Client: The target is a DUF1579 domain-containing protein from Alphaproteobacteria.

Target sequence: MRALLAALALAGCASVARADEPLAAMAFFEGCWVGAFEGAGELRDARCFSPMQGGKQWRDTHEVVGTGYGGETIYAWDADAGRIDIAYYANDGGLMRGAATSNAAGFDVSDARYVGADGSVQRLRSRYVRTTQGFETITEREEGGVWRPFMRIAYTRRAAE

Starting binder sequence: NLIGILFDYIAMYSSLKSIKKAKNDEELEEKAEALLERLAKSPGMRKYYKKFLKIFEEAKDEEDFIEKLEELEKEVEKDAKKLYKRIKKASK

Computed backbone of the complex, before any changes:
Amino acid sequence: MRALLAALALAGCASVARADEPLAAMAFFEGCWVGAFEGAGELRDARCFSPMQGGKQWRDTHEVVGTGYGGETIYAWDADAGRIDIAYYANDGGLMRGAATSNAAGFDVSDARYVGADGSVQRLRSRYVRTTQGFETITEREEGGVWRPFMRIAYTRRAAE
Amino acid sequence: NLIGILFDYIAMYSSLKSIKKAKNDEELEEKAEALLERLAKSPGMRKYYKKFLKIFEEAKDEEDFIEKLEELEKEVEKDAKKLYKRIKKASK
């Protein structure tokens, strides 16, 4: 019986049990950000992300500074669809429902339906893209079956925590 | 409402920037025609429809077209800034 037992001495680490947390990619966004709107140089979005239920859900709140417009988004894992479910509640009564996926380039919102308080309907999709200073959102709006540019916001972390 | 109008100005800016980044003439024409179609259906954007249509029909070449688009972009930014100041005052 030769050196068969020498290999067991190297296998001393307990296996790290742990399924990936389905919203683990949200952790990058935790904290507060200030977004600059491309094309509206002084306009800012103040936006903060935080975990809920120990990270089983996430939430962000935002306000377009100086306008009174803002809202809250809830992010939850939809295990049946294999995607992140989003629900956005605007402080003027608007409602948006959609889905998102994370990927190597960032975080994509695809299949979002926004209903304004007046009953108007818009279809929106966004890419979240990492940058050297934080992230950007690139949003398109569907018009007549075609996705068209809508807005681009560049976020950087708020300096004071 | 005024915030919705502000977002429409931001959307106009984004459309103009996208047209300037078209990779070839076919893509540029598709994007320009799409913007014209959207503006034609938007009563509050009538002045931009007229200006963009004139640029699209009258530009001498691509360089001239891009230069005129940049002038229009600056006008949209200026209008958005004025509207934002108005919103801030009304929110006080």
């Amino acid at each position: 019986m030769r050196a068969l037992l020498a290999a067991l001495a190297l296998a001393g680490c307990a296996s790290v049990a742990r399924a990936d947390e389905p919203l683990a990619a949200m952790a990058f966004f935790e904290g507060c950000w200030v977004g600059a709107f491309e094309g509206a140089g002084e306009l800012r979005d103040a936006r903060c992300f935080s975990p809920m239920q120990g990270g089983k859900q996430w939430r962000d709140t935002h306000e377009v500074v100086g306008t009174g417009y803002g809202g809250e988004t809830i992010y939850a894992w939809d295990a049946d669809a294999g995607r992140i479910d989003i629900a956005y509640y605007a402080n003027d009564g608007g409602l948006m429902r959609g889905a998102a996926t994370s990927n190597a380039a960032g975080f994509d919102v695809s299949d979002a339906r926004y209903v304004g308080a007046d009953g108007s309907v818009q279809r929106l999709r966004s890419r979240y893209v990492r940058t050297t200073q934080g992230f950007e959102t690139i949003t398109e709006r569907e018009e007549g079956g075609v996705w068209r540019p809508f807005m681009r916001i560049a976020y950087t972390r708020r300096a004071a925590e | 409402n005024l915030i919705g109008i502000l977002f429409d100005y931001i959307a106009m800016y984004s459309s103009l920037k996208s047209i300037k980044k078209a990779k070839n003439d076919e893509e540029l024409e598709e994007k320009a025609e799409a913007l014209l179609e959207r503006l034609a259906k938007s009563p509050g954007m009538r002045k931009y429809y007229k200006k963009f249509l004139k640029i699209f029909e009258e530009a001498k070449d691509e360089e001239d077209f891009i230069e005129k688009l940049e002038e229009l972009e600056k006008e949209v930014e200026k209008d958005a800034k004025k509207l934002y100041k108005r919103i801030k005052k009304a929110s006080k």

Consultant: All structures and effects on binding discussed here are computed predictions, not measurements.

Client: Does S15I strengthen the binder's hold on the target?

Consultant: No, predicted binding gets much weaker. Binder S15, in helix 1, only grazes target P149, and with isoleucine there is no reliable bound arrangement. A bulky, branched side chain may crowd this spot. The starting design remains the parent sequence, the best so far and the one we build on.

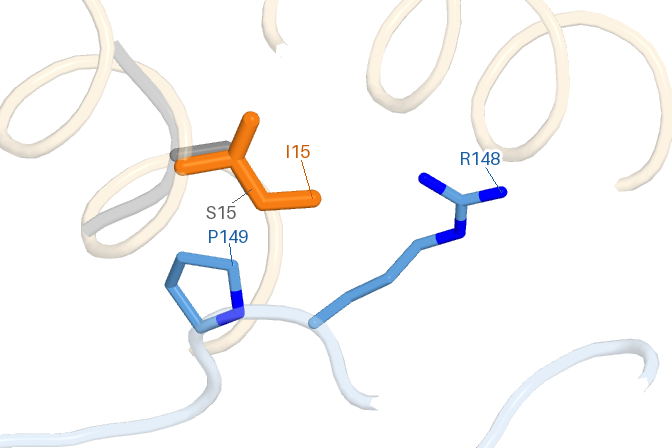
S15I laid onto the parent's pose near target R148 and P149, with the old side chain gray, the new one orange and target residues blue. In every panel, a dashed line is a polar contact in that particular model; some don't hold up in repeat predictions, and the text doesn't count them.

Client: Is the R38T variant a better binder than the parent sequence?

Consultant: Yes, it is predicted to be better. Binder R38, in helix 2, forms a salt bridge with target E143 but also lies near the positive target R141. Threonine gives up both and hydrogen bonds to target R148. A short, neutral, polar side chain probably suits this arginine-rich patch better than another positive charge. R38T joins the parent sequence.

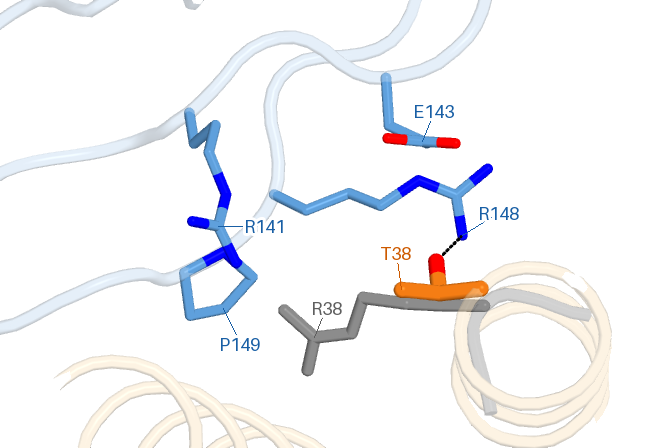
R38T beside target R141, E143, R148 and P149.

Client: If the parent sequence acquires L6M, S15A and Y84L, which way does binding move?

Consultant: Sharply downward, the prediction says, so none is kept. In the parent, binder L6 rests against target L43, while binder Y84 in helix 4 contacts target E42, L43 and T67 and hydrogen bonds to the V65 backbone. Leucine cannot make that bond, and S15A removes a hydroxyl near target P149. The variant has no dependable placement, so I cannot single out a cause.

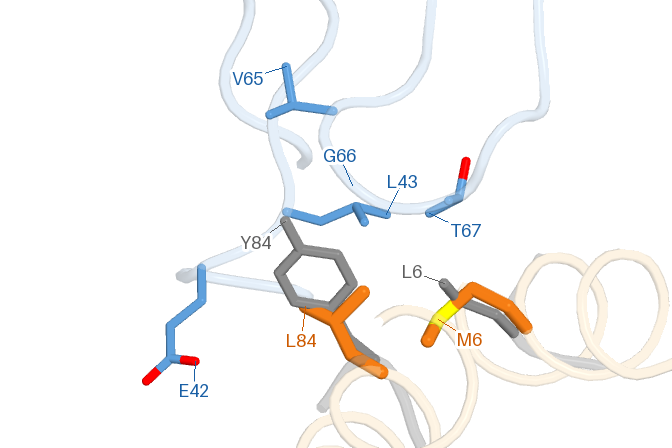
Y84L and L6M with target E42, L43, V65, G66 and T67.

Client: Do S14T, K41N, Y84L and S91A together tighten the hold?

Consultant: No, modelled binding weakens, and the parent stays. Binder T14 touches target P149 and F150 but lacks serine's hydrogen bond to the F150 backbone. Binder L84 keeps target E42 and L43 while losing T67 and the V65 bond. Binder A91 still touches target T67, and binder position 41 makes no lasting contact either way. Binder A11 also loses its backbone bond to target F150. The lost hydrogen bonds may matter, but no one substitution is isolated.

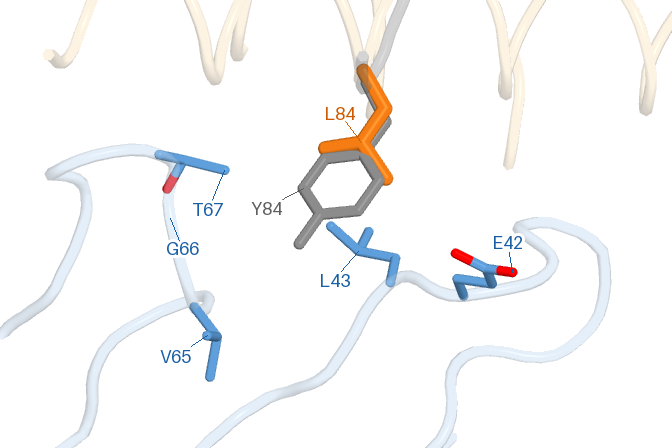
Y84L with target E42, L43, V65, G66 and T67.

Client: Is the variant with S14T alone better than the parent sequence?

Consultant: No, it is a poorer binder in the prediction and is dropped. Here binder T14 keeps the hydrogen bond to the target F150 backbone and adds contact with that residue, but binder F7 loses its own contact with F150. Threonine's extra methyl may disturb how helix 1 lies against this strand, even when the bond survives.

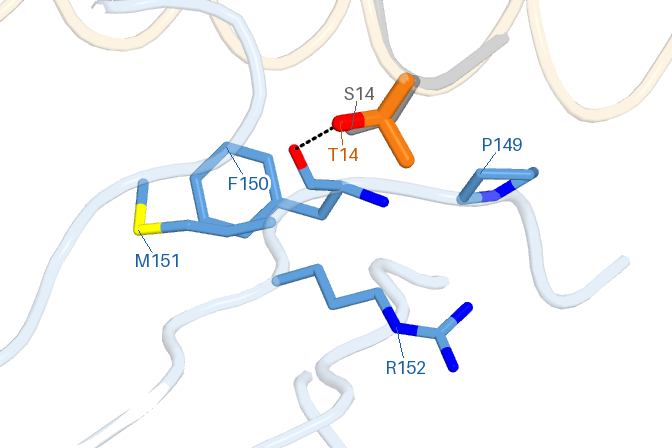
S14T with target P149, F150, M151 and R152.

Client: Suppose the parent acquires K17H. Where does binding go?

Consultant: Probably nowhere; the prediction is about flat, so the parent keeps K17. That helix 1 lysine forms a salt bridge with target E38, which histidine merely brushes. Meanwhile, binder K21 is no longer close to the like charge of target R152. The two effects may cancel, or the bridge may contribute little.

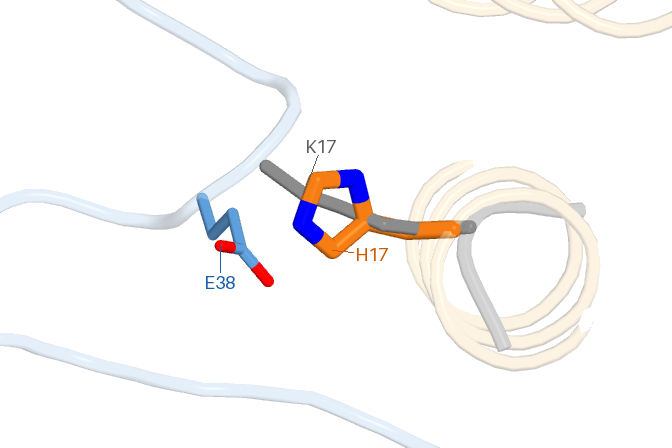
K17H beside target E38.

Client: Do I10V, S14T and S91A strengthen the interaction?

Consultant: No, it is predicted to be far weaker, with no convincing complex, and we keep none of them. The parent's I10 sits against target F37, A40 and M151, a hydrophobic patch that the shorter valine may fill poorly. S14T is already unfavorable alone, and S91A alters a contact with target T67, so valine's share is uncertain.

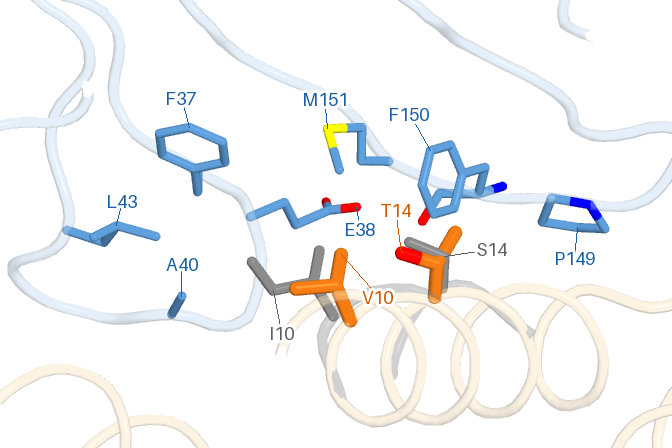
I10V and S14T laid onto the parent's pose near target F37, E38, A40, L43, P149, F150 and M151.

Client: Does a variant with F7W, Y13W, Y84H and I87L outdo the parent sequence?

Consultant: No, it is expected to bind far worse, and the parent stands. Binder F7 nestles against target Y69, F150 and M151, and binder Y13 against the loop at target E38 and G39. Tryptophans may be too large there. The other substitutions reshape binder side chains touching target T67. With no trustworthy pose for the variant, crowding is only a guess.

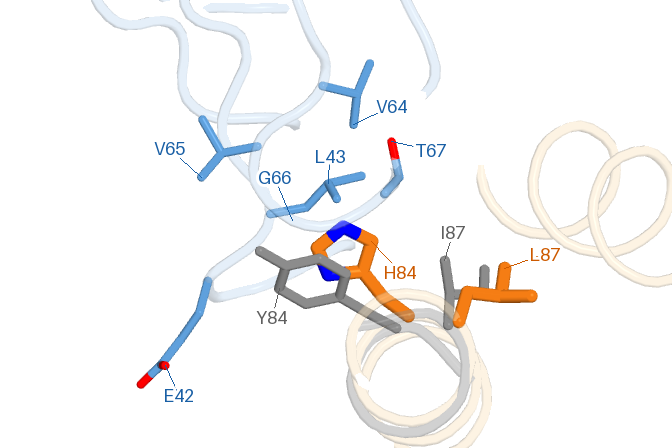
Y84H and I87L laid onto the parent's pose near target E42, L43, V64, V65, G66 and T67.

Client: Which direction does binding take with I3Y, A11I and S15V?

Consultant: Steeply downward, most likely, so they are set aside. All three enlarge side chains in helix 1. In the parent, I3 touches target T67 and Y69, S15 is near target P149, and A11 lies close enough to target F150 for a backbone-to-backbone hydrogen bond. Extra bulk could prevent that approach, though the variant gives no clear pose to confirm it.

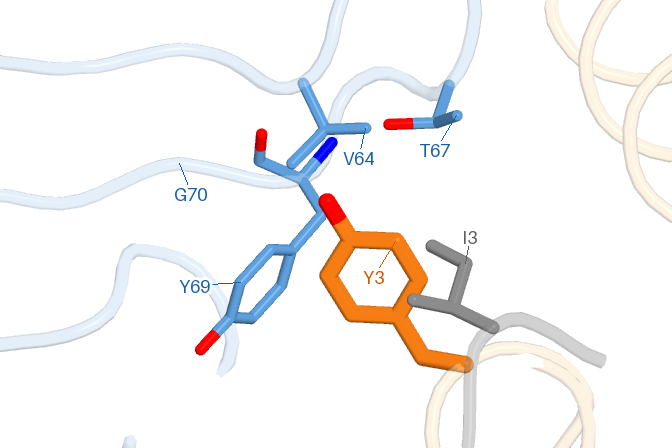
I3Y laid onto the parent's pose near target V64, T67, Y69 and G70.

Client: Do I3V, L6Q, E37L and S91K improve the binder's grip?

Consultant: No, computed binding falls a long way, and the parent is unchanged. The substitutions shorten binder I3 beside target Y69, put a polar group by the hydrophobic target L43, remove a negative charge near target R148, and place a long lysine by target T67. Any could contribute, and the variant's placement is too uncertain to say which.

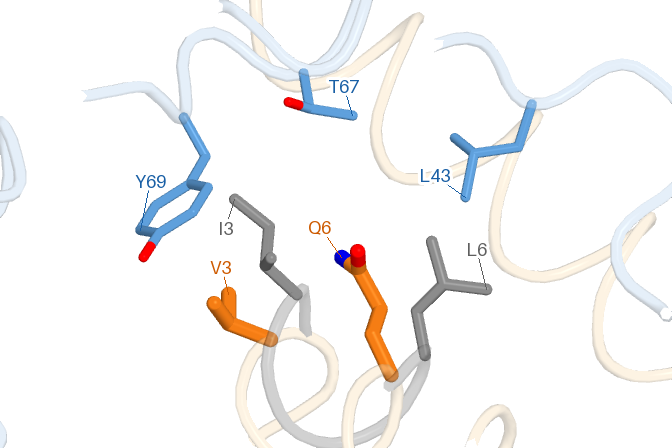
I3V and L6Q laid onto the parent's pose near target L43, T67 and Y69.

Client: Is the A11Y, S14M and T38Q variant better than the parent sequence?

Consultant: No, it is predicted to be much poorer and is not kept. In the parent, A11 and S14 both hydrogen bond to the target F150 backbone, and T38 bonds to target R148. No credible complex emerges with the larger replacements. My inference is that this strand needs small side chains facing it, although the three effects cannot be separated.

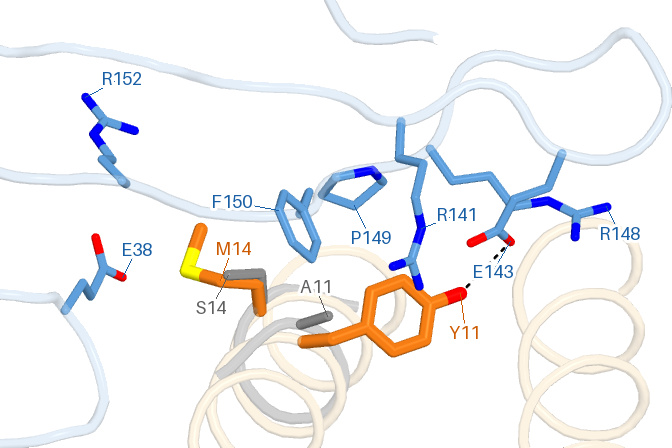
S14M and A11Y with target E38, R141, E143, R148, P149, F150 and R152.

Client: If the parent takes on K17G, how does binding shift?

Consultant: Downward in the prediction, so the parent stays. Binder G17 loses the salt bridge and all steady contact with target E38. Histidine gives up that bridge without a clear cost, so the bridge alone is an incomplete explanation. Glycine also removes the whole side chain and tends to loosen helices, which may be the difference.

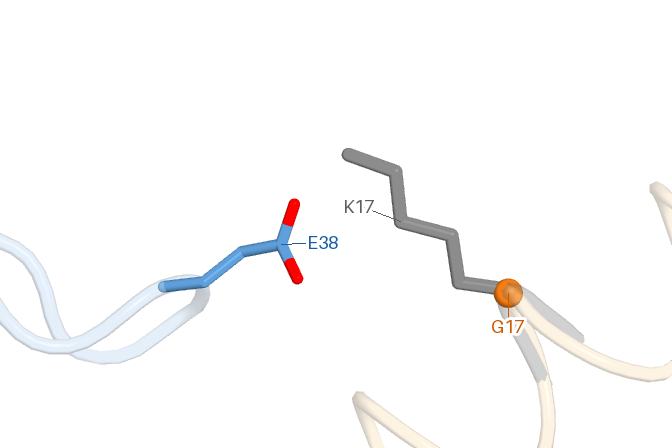
K17G beside target E38.

Client: Do K17G, K21R and A80F together strengthen binding?

Consultant: Yes, predicted binding is much stronger, and all three enter the parent sequence. Binder G17 hardly touches target E38, but R21, one helical turn along, takes over the salt bridge. It also lies against target R152 despite their like charges. In helix 4, binder A80 scarcely reaches target G39, whereas F80 covers target A40 and L43. Binder I10 trades target A40 for L43, and binder D8 loses a salt bridge with target R141. Since K17G alone is unfavorable, the gain probably comes from the new bridge, the added hydrophobic contact or both.

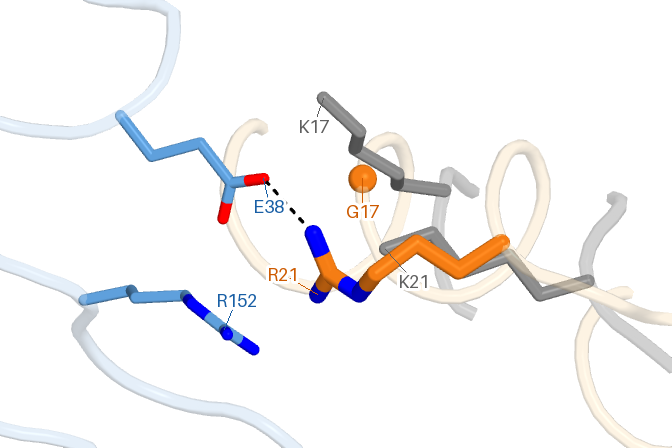
K21R and K17G with target E38 and R152.

Client: Is a variant with D8E, Y13F, E77Q and Y84L better than this parent sequence?

Consultant: Yes, it is the better binder as modelled, and all four carry forward. Binder E8, one carbon longer than aspartate, restores a salt bridge to target R141. Binder Q77 hydrogen bonds to the target G39 backbone, where glutamate has no stable contact. Binder F13 keeps tyrosine's contacts with target G39 and A40, and L84 keeps target L43 but loses the V65 bond. Binder A34 and T38 also gain hydrogen bonds to target R148. The new polar contacts plausibly help, though none is tested alone. Y84L appears in two weaker variants as well, so its own effect is unresolved.

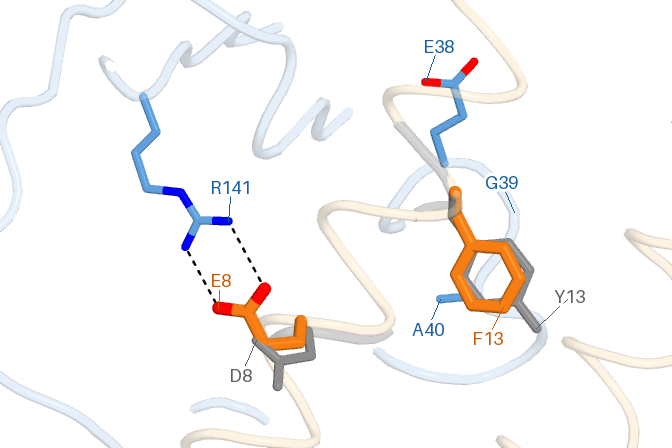
Y13F and D8E with target E38, G39, A40 and R141.

Client: Were the parent to acquire E37D, which way would binding move?

Consultant: Most likely neither way; predicted binding is about level, so E37 stays. At this helix 2 position, both glutamate and aspartate form a salt bridge with target R148, suggesting that either length can deliver the charge.

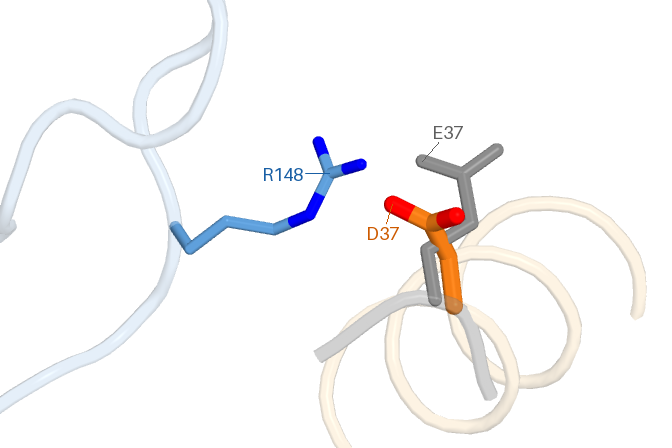
E37D beside target R148.

Client: Which design is best overall?

Consultant: The current parent, carrying D8E, Y13F, K17G, K21R, R38T, E77Q, A80F and Y84L. It is predicted to bind far better than the start, with a confidently modelled interface.

Final binder sequence: NLIGILFEYIAMFSSLGSIKRAKNDEELEEKAEALLETLAKSPGMRKYYKKFLKIFEEAKDEEDFIEKLEELEKEVQKDFKKLLKRIKKASK

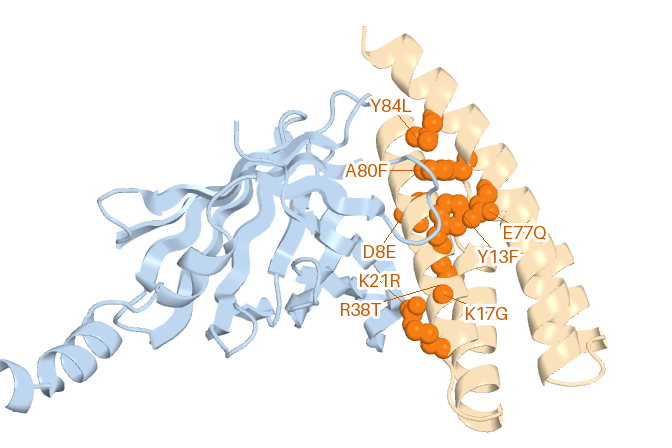
The final complex, with the target pale blue, the binder pale orange and side chains that differ from the start as orange spheres.

Client: What does this target want from a binder?

Consultant: The predictions favor a hydrophobic center with well-placed polar contacts around it. Binder I3, F7 and I10 cover target Y69, F150, M151, F37 and L43. Aromatic rings at binder 13 and 80, with L84, extend that cover over target G39, A40 and L43. Small residues at binder 11, 14 and 15 appear to let helix 1 lie close to the target strand at P149 and F150.

Around this, they favor acidic residues at binder 8 and 37 for target R141 and R148, and a short, neutral, polar one at binder 38 for target E143 and R148. Binder R21 pairs with target E38, and binder Q77 bonds to the target G39 backbone.

They argue against even modest added bulk at binder 14, isoleucine at 15, arginine at 38, and glycine at 17 on its own. Enlarging binder 7 or 11, shrinking 10 and making 6 polar also look risky, though that evidence comes only from combined substitutions.